# Mutations in a minibinder against a Streptomyces HNH nuclease domain-containing protein

The target was an HNH nuclease domain-containing protein from *Streptomyces rubiginosohelvolus*.

Target sequence: MLFKDKILRFWEKVETSPDDCWVWTGAKYPGGYGCFWDGKKSVLSHRFYWEQINGVIPKGLELDHLCRNPACVNPQHIEAVTHRENVLRGRSPEIMRQHQLSKTHCLRGHPYDDENTHIRPANGERVCRACQALAKKRWRARQ

Starting binder sequence: NKRMLKKWRIILHNLLEIFGRLGDTPEEIADDFIAFMVKQGADPKVLKEFVKTERPKILEELKNQ

In silico complex, binder last:
């Protein structure tokens, strides 16, 4: 299966939402995570797309949904973290703290100030420049 | 509708970024986007106008990343 066909097939199963989640509408694993056929095997949909943007996940890390929606496939809502950090973030007080921080900081804690924020003209999304730089660096390192 | 156009913009932006990294031209990527969205039921006339309006904006955004 050609890589372009995989990317287009991925988008067939995605719907946007008002909270900037990209919601998977295809098959799901138990727990509500998206299931995507990559032409050879079934994989986690959010992992598939995160890796297209960021490269192969570093060893010892796993992907965590900062938005707490397991069906979300938006790589800006997903962070590579240690297993220990992922377990600790399941607590309710952390969810409330992350919501308050999201008003002024990206999901990785970088400030949305004028120097670090790019507003995508097409859709009004805030983009953290530091996170974009990290994603490009990771992608280049894994090519 | 507004939600549909937001989805179109997100898809087009991501195709320009990902396929652009692979060396595809903006014209090839726009053709792929239009063919894909027509297959999903979108009107070709509306899509062509959307791409004409939005592609230059998205390309400028990607240039500044």
């Amino acid at each position: 299966m050609l890589f372009k066909d995989k990317i287009l097939r991925f988008w067939e199963k995605v719907e946007t939402s008002p909270d900037d989640c990209w919601v998977w509408t295809g098959a799901k694993y138990p727990g509500g995570y998206g299931c995507f056929w990559d032409g050879k095997k079934s994989v986690l949909s959010h992992r598939f797309y995160w890796e297209q943007i960021n490269g192969v996940i570093p060893k010892g890390l796993e992907l965590d949904h900062l938005c707490r929606n397991p069906a979300c496939v938006n790589p800006q809502h997903i962070e590579a973290v240690t297993h220990r950090e992922n377990v600790l973030r399941g607590r309710s007080p952390e969810i409330m703290r992350q919501h308050q921080l999201s008003k002024t900081h990206c999901l990785r804690g970088h400030p949305y100030d004028d120097e670090n924020t790019h507003i995508r003209p097409a859709n009004g999304e805030r983009v953290c420049r530091a996170c974009q730089a990290l994603a490009k660096k990771r992608w280049r390192a894994r090519q | 509708n507004k939600r549909m156009l937001k989805k179109w913009r997100i898809i087009l932006h991501n195709l320009l970024e990902i396929f652009g990294r692979l060396g595809d031209t903006p014209e090839e990527i726009a053709d792929d986007f239009i063919a894909f969205m027509v297959k999903q039921g979108a009107d070709p006339k509306v899509l062509k106008e959307f791409v004409k309006t939005e592609r230059p904006k998205i390309l400028e955004e990607l240039k500044n990343q």

All structures were computed rather than measured, so every effect on binding is a prediction.

## 1. E54L

Replacing E54 in helix 3 of the starting binder with leucine was predicted to be very harmful. The glutamate had made no stable target contact, yet the variant could not be placed reliably on the target. The contacts did not explain this loss.

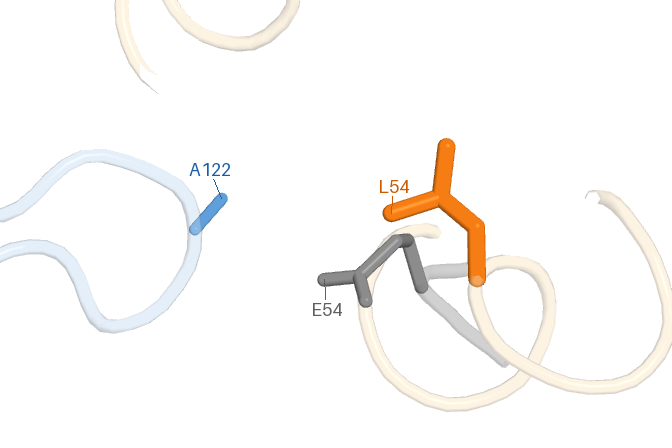
E54L near target A122, with the old side chain in gray, the new one in orange and the target in blue. Throughout, dashed lines are the polar contacts of just the one model drawn; only those that persist from model to model count as bonds in the text.

## 2. F19H and R21Y

Together, F19H and R21Y in helix 1 were predicted to be strongly harmful. Binder F19 had rested against target K4 and I7, while R21 hydrogen-bonded to the backbone of target Q52 and touched W139. No reliable binding mode remained, and either mutation could have been responsible.

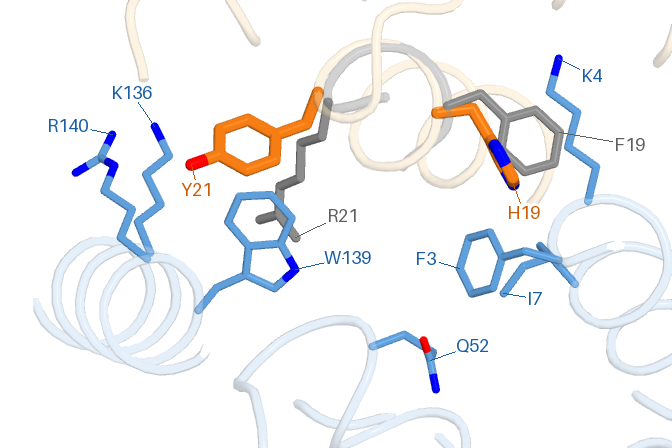
F19H and R21Y with target F3, K4, I7, Q52 and W139.

## 3. L15A and F19L

The helix 1 pair L15A and F19L was also predicted to be very harmful. Binder L15 had covered target L8, next to the patch under binder F19. Both replacements were nonpolar but smaller, so the uncertain placement of this variant may have reflected an underfilled interface.

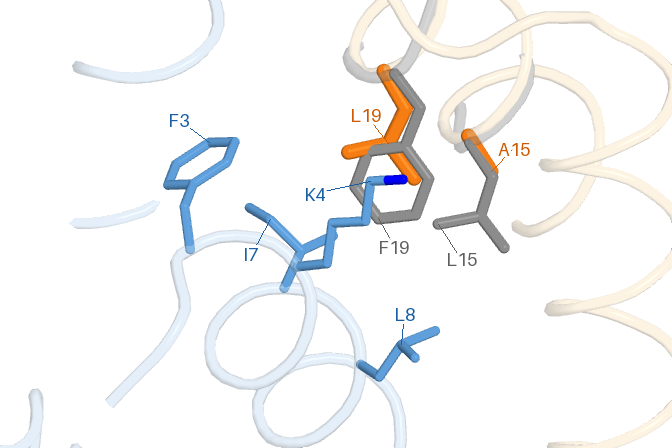
L15A and F19L with target F3, K4, I7 and L8.

## 4. E54D

E54D was predicted to be harmless, with no clear gain, and the starting binder remained the best design so far. Neither acid engaged the target steadily, although contacts shifted elsewhere. The contrast with leucine suggested that charge or polarity mattered here, perhaps to the binder's own fold.

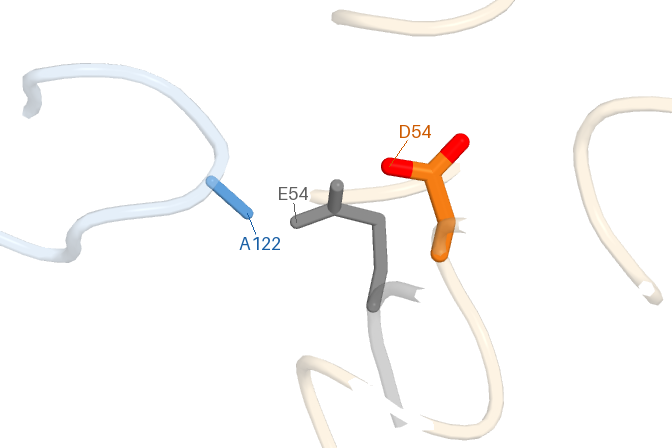
E54D near target A122.

## 5. H13E and F19E

Introducing H13E and F19E into helix 1 was predicted to be severely harmful. Binder H13 had only grazed target R120, whereas F19 lay against target K4 and I7. A charge beside nonpolar I7 may explain why no dependable complex emerged, though neither mutation was tested alone.

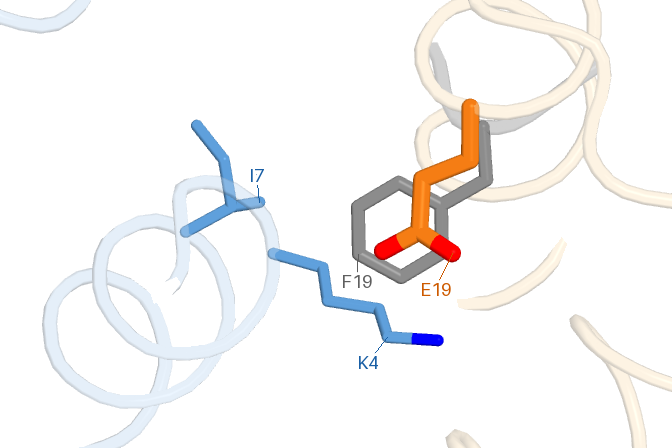
F19E with target K4 and I7.

## 6. L15H and Q40K

The combination of L15H and Q40K was predicted to be very harmful. Binder L15 had made hydrophobic contact with target L8, while Q40 in helix 2 scarcely reached target E12. The binder's placement became uncertain, possibly because polar histidine suited L8 poorly, although the lysine could have contributed.

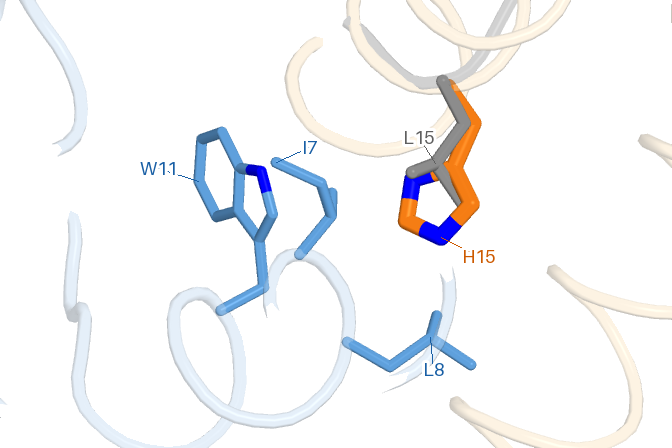
L15H with target I7, L8 and W11.

## 7. D32N

On its own, D32N in helix 2 was predicted to be strongly harmful. Binder D32 had formed a salt bridge with target K4. The similarly sized but neutral asparagine kept no lasting contact, and the binder sat differently, suggesting that the charge had helped to orient it.

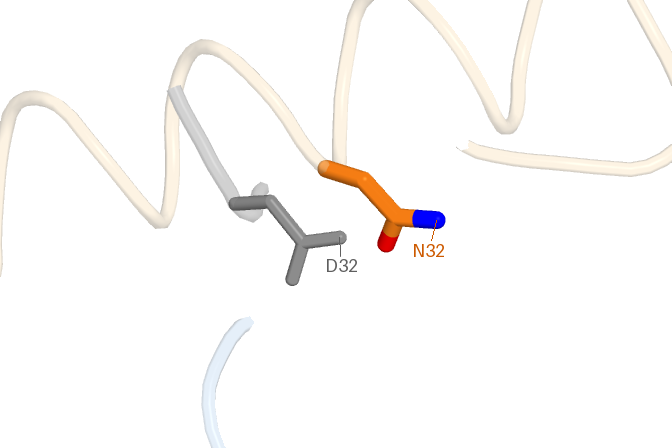
D32N, with no target residue close enough to draw.

## 8. F19Y and R21V

Pairing F19Y with R21V was predicted to be very harmful, and left no convincing binding mode. Tyrosine added a hydroxyl to the ring that had faced target K4 and I7. Valine's side chain could not replace arginine's hydrogen bond to the target Q52 backbone. This variant did not separate the two effects.

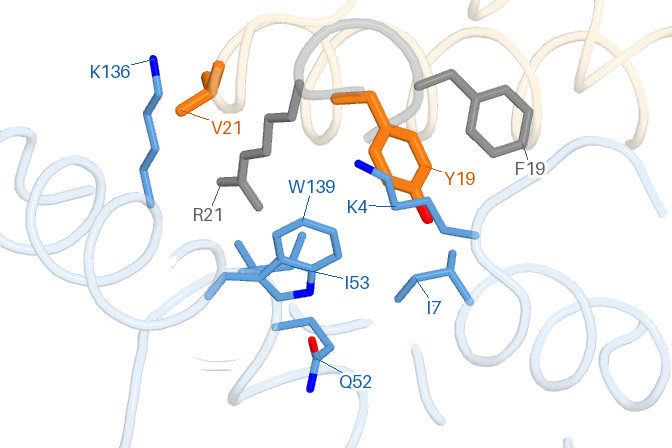
F19Y and R21V with target K4, I7, Q52, I53 and W139.

## 9. R55K

R55K in helix 3 was predicted to be helpful, and this variant became the best design so far and the basis for further mutation. Neither arginine nor lysine made a persistent target contact, so the contacts offered no explanation for the gain.

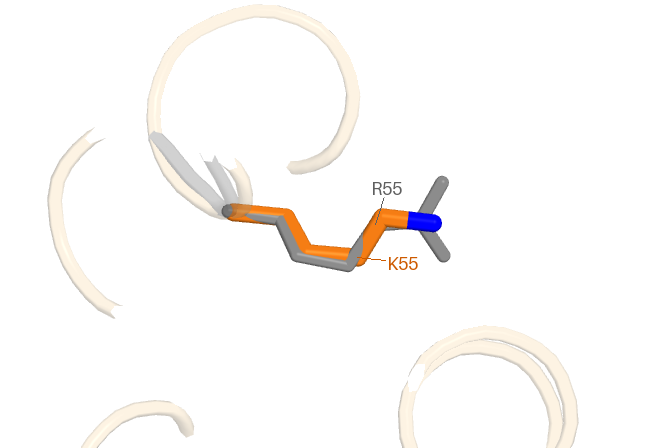
R55K, with no target residue near enough to show.

## 10. I11M and Q65N

Added to the R55K design, I11M and Q65N were predicted to be very harmful. Binder position 11 in helix 1 still met target W11, and terminal position 65 still had no regular partner. However, binder F36 lost contact with W11, hinting that the longer methionine may have disturbed packing around that ring.

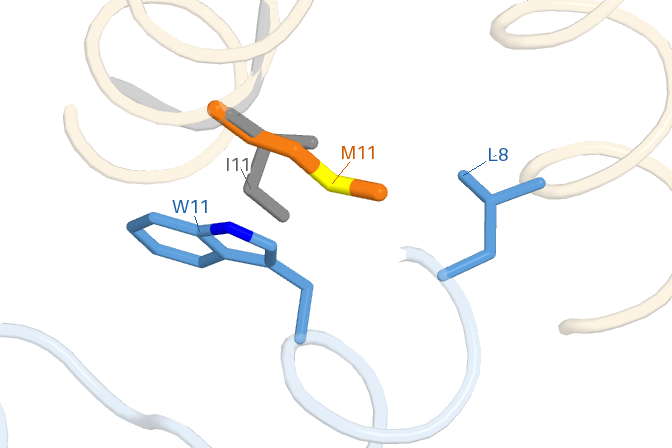
I11M with target L8 and W11.

## 11. K6E and F36I

K6E with F36I was predicted to be severely harmful. Reversing the charge at binder position 6 exchanged a salt bridge to target D20 for a glancing contact with target N123. In helix 2, I36 kept phenylalanine's contacts with target L8, W11 and E12. The lost bridge was a plausible cause, but the smaller side chain could also have mattered.

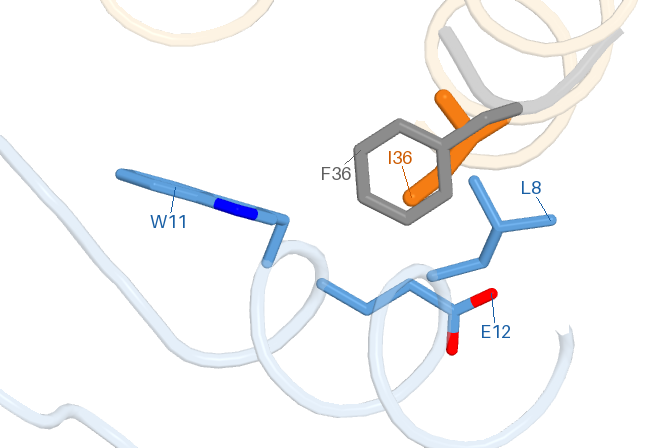
F36I with target L8, W11 and E12.

## 12. F19Y

F19Y alone was predicted to be strongly harmful. In the best design so far, binder F19 nestled against target F3, K4 and I7, but with tyrosine no reliable complex was modeled. The added hydroxyl was enough to cause the loss, probably because this largely nonpolar site lacked room or a hydrogen-bond partner for it.

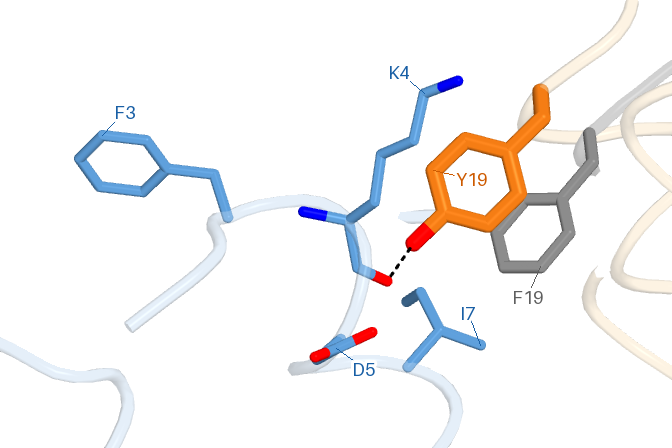
F19Y with target F3, K4, D5 and I7.

## 13. N14Q

N14Q in helix 1 was predicted to be harmless but no better, and was not retained. Like asparagine, glutamine touched target W11 and W22 and hydrogen-bonded to Y49. Its additional packing against Y49 brought no evident benefit.

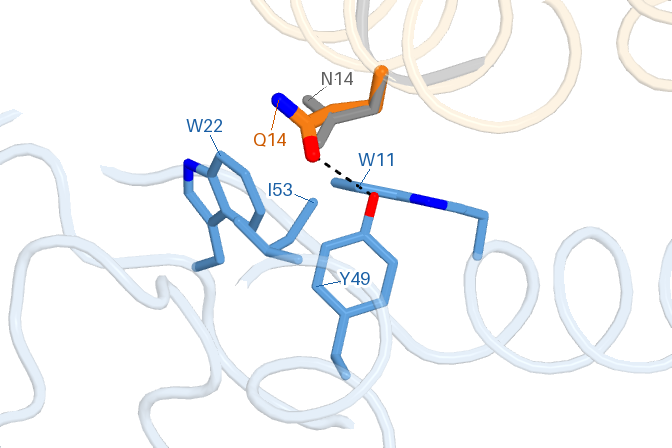
N14Q with target W11, W22, Y49 and I53.

## 14. R3M

Near the start of helix 1, R3M was predicted to be essentially neutral and was not kept. Arginine had only brushed target T16, whereas methionine lay against target S17 and P18. Extra contact at this edge appeared to matter little.

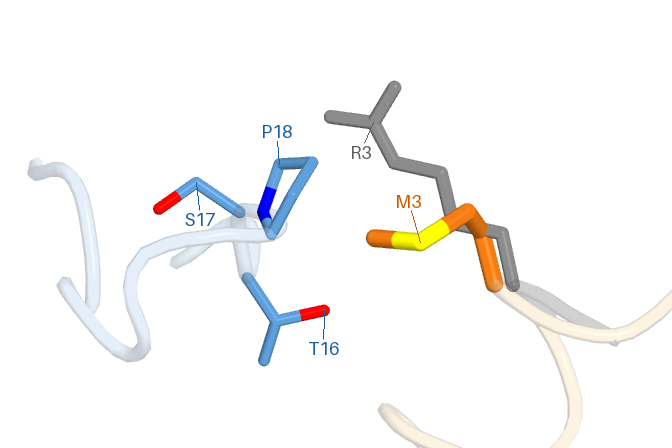
R3M with target T16, S17 and P18.

## 15. N14S

N14S was predicted to be harmless, leaving the best design so far unchanged. Serine lost contact with target W22, but still touched target W11 and hydrogen-bonded to both W11 and Y49. Alongside N14Q, this suggested that hydrogen bonding mattered more here than side-chain length.

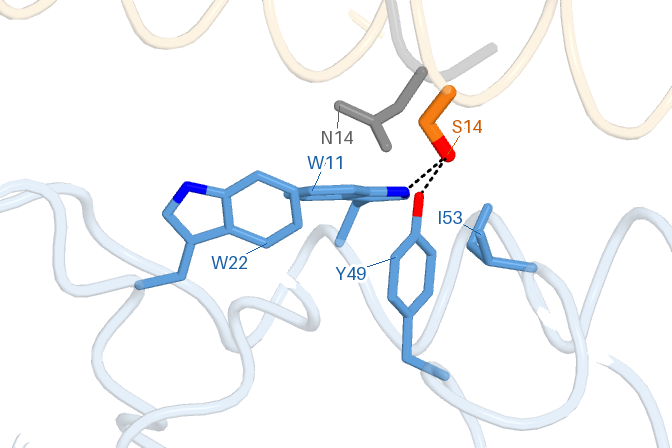
N14S with target W11, W22, Y49 and I53.

## 16. I18L and L22I

I18L and L22I in helix 1 were jointly predicted to be helpful, and were carried forward with R55K. Binder position 18 kept target Y49 and I53 and traded F3 for I7 and Q52. Position 22 kept target F3 and added K4, while binder F19 also reached target L8. Altered branching at unchanged size may have improved the hydrophobic fit, but neither mutation could be credited alone.

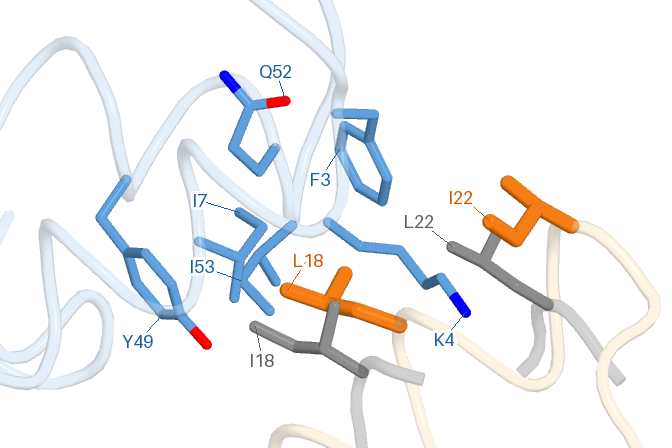
I18L and L22I with target F3, K4, I7, Y49, Q52 and I53.

## 17. R21E and F36V

Relative to that triple mutant, R21E with F36V was predicted to be harmful. Binder position 21 exchanged hydrogen bonds to the backbone of target Q52 and I53 for a salt bridge with target K136. Binder V36 kept target L8 but no longer reached W11 or E12. The new bridge apparently did not offset the combined losses.

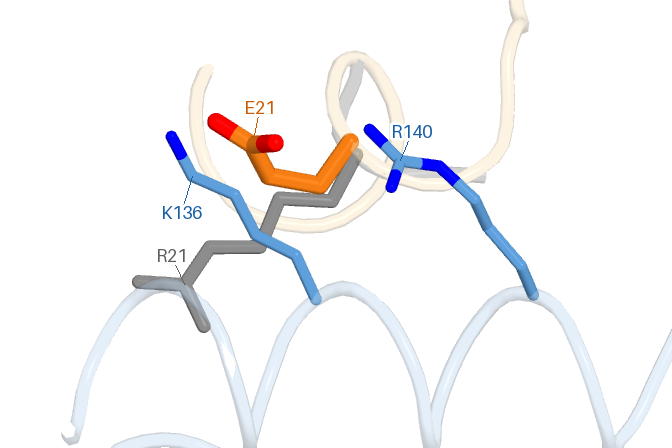
R21E with target K136 and R140.

## Final design

The best design overall carried I18L, L22I and R55K, and was predicted to be far better than the starting binder, with a confidently modeled interface.

Final binder sequence: NKRMLKKWRIILHNLLELFGRIGDTPEEIADDFIAFMVKQGADPKVLKEFVKTEKPKILEELKNQ

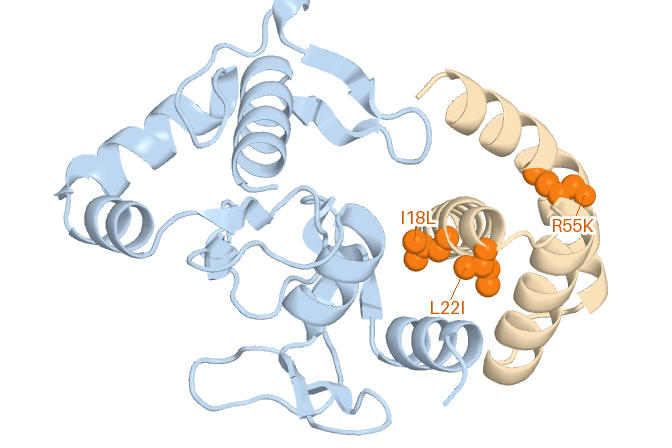
The final complex, with the target in pale blue, the binder in pale orange and the mutated side chains as orange spheres.

## What the predictions favored

The predictions favored a closely fitted hydrophobic face. Binder L15, L18, F19 and I22 together covered target F3, K4, I7, L8, Y49 and I53, while binder I10, I11 and F36 surrounded target W11. The clearest preference on this face was for phenylalanine at position 19, where even tyrosine was strongly disfavored.

Polar contacts completed the interface. Binder position 32 favored an acid facing target K4, and position 14 accepted asparagine, glutamine or serine, each hydrogen-bonding to target Y49. The best design also kept binder K6 and K7 opposite target D20 and E15, and binder R21 against the backbone of target Q52 and I53, although none of these was tested alone.

The predictions argued against neutralizing binder D32, adding polarity at position 19, or placing leucine at position 54 despite that position's lack of steady target contact. Evidence from paired mutations, which was less certain, also discouraged shrinking binder L15, F19 or F36, placing histidine at 15 or methionine at 11, and reversing the charge of K6 or R21.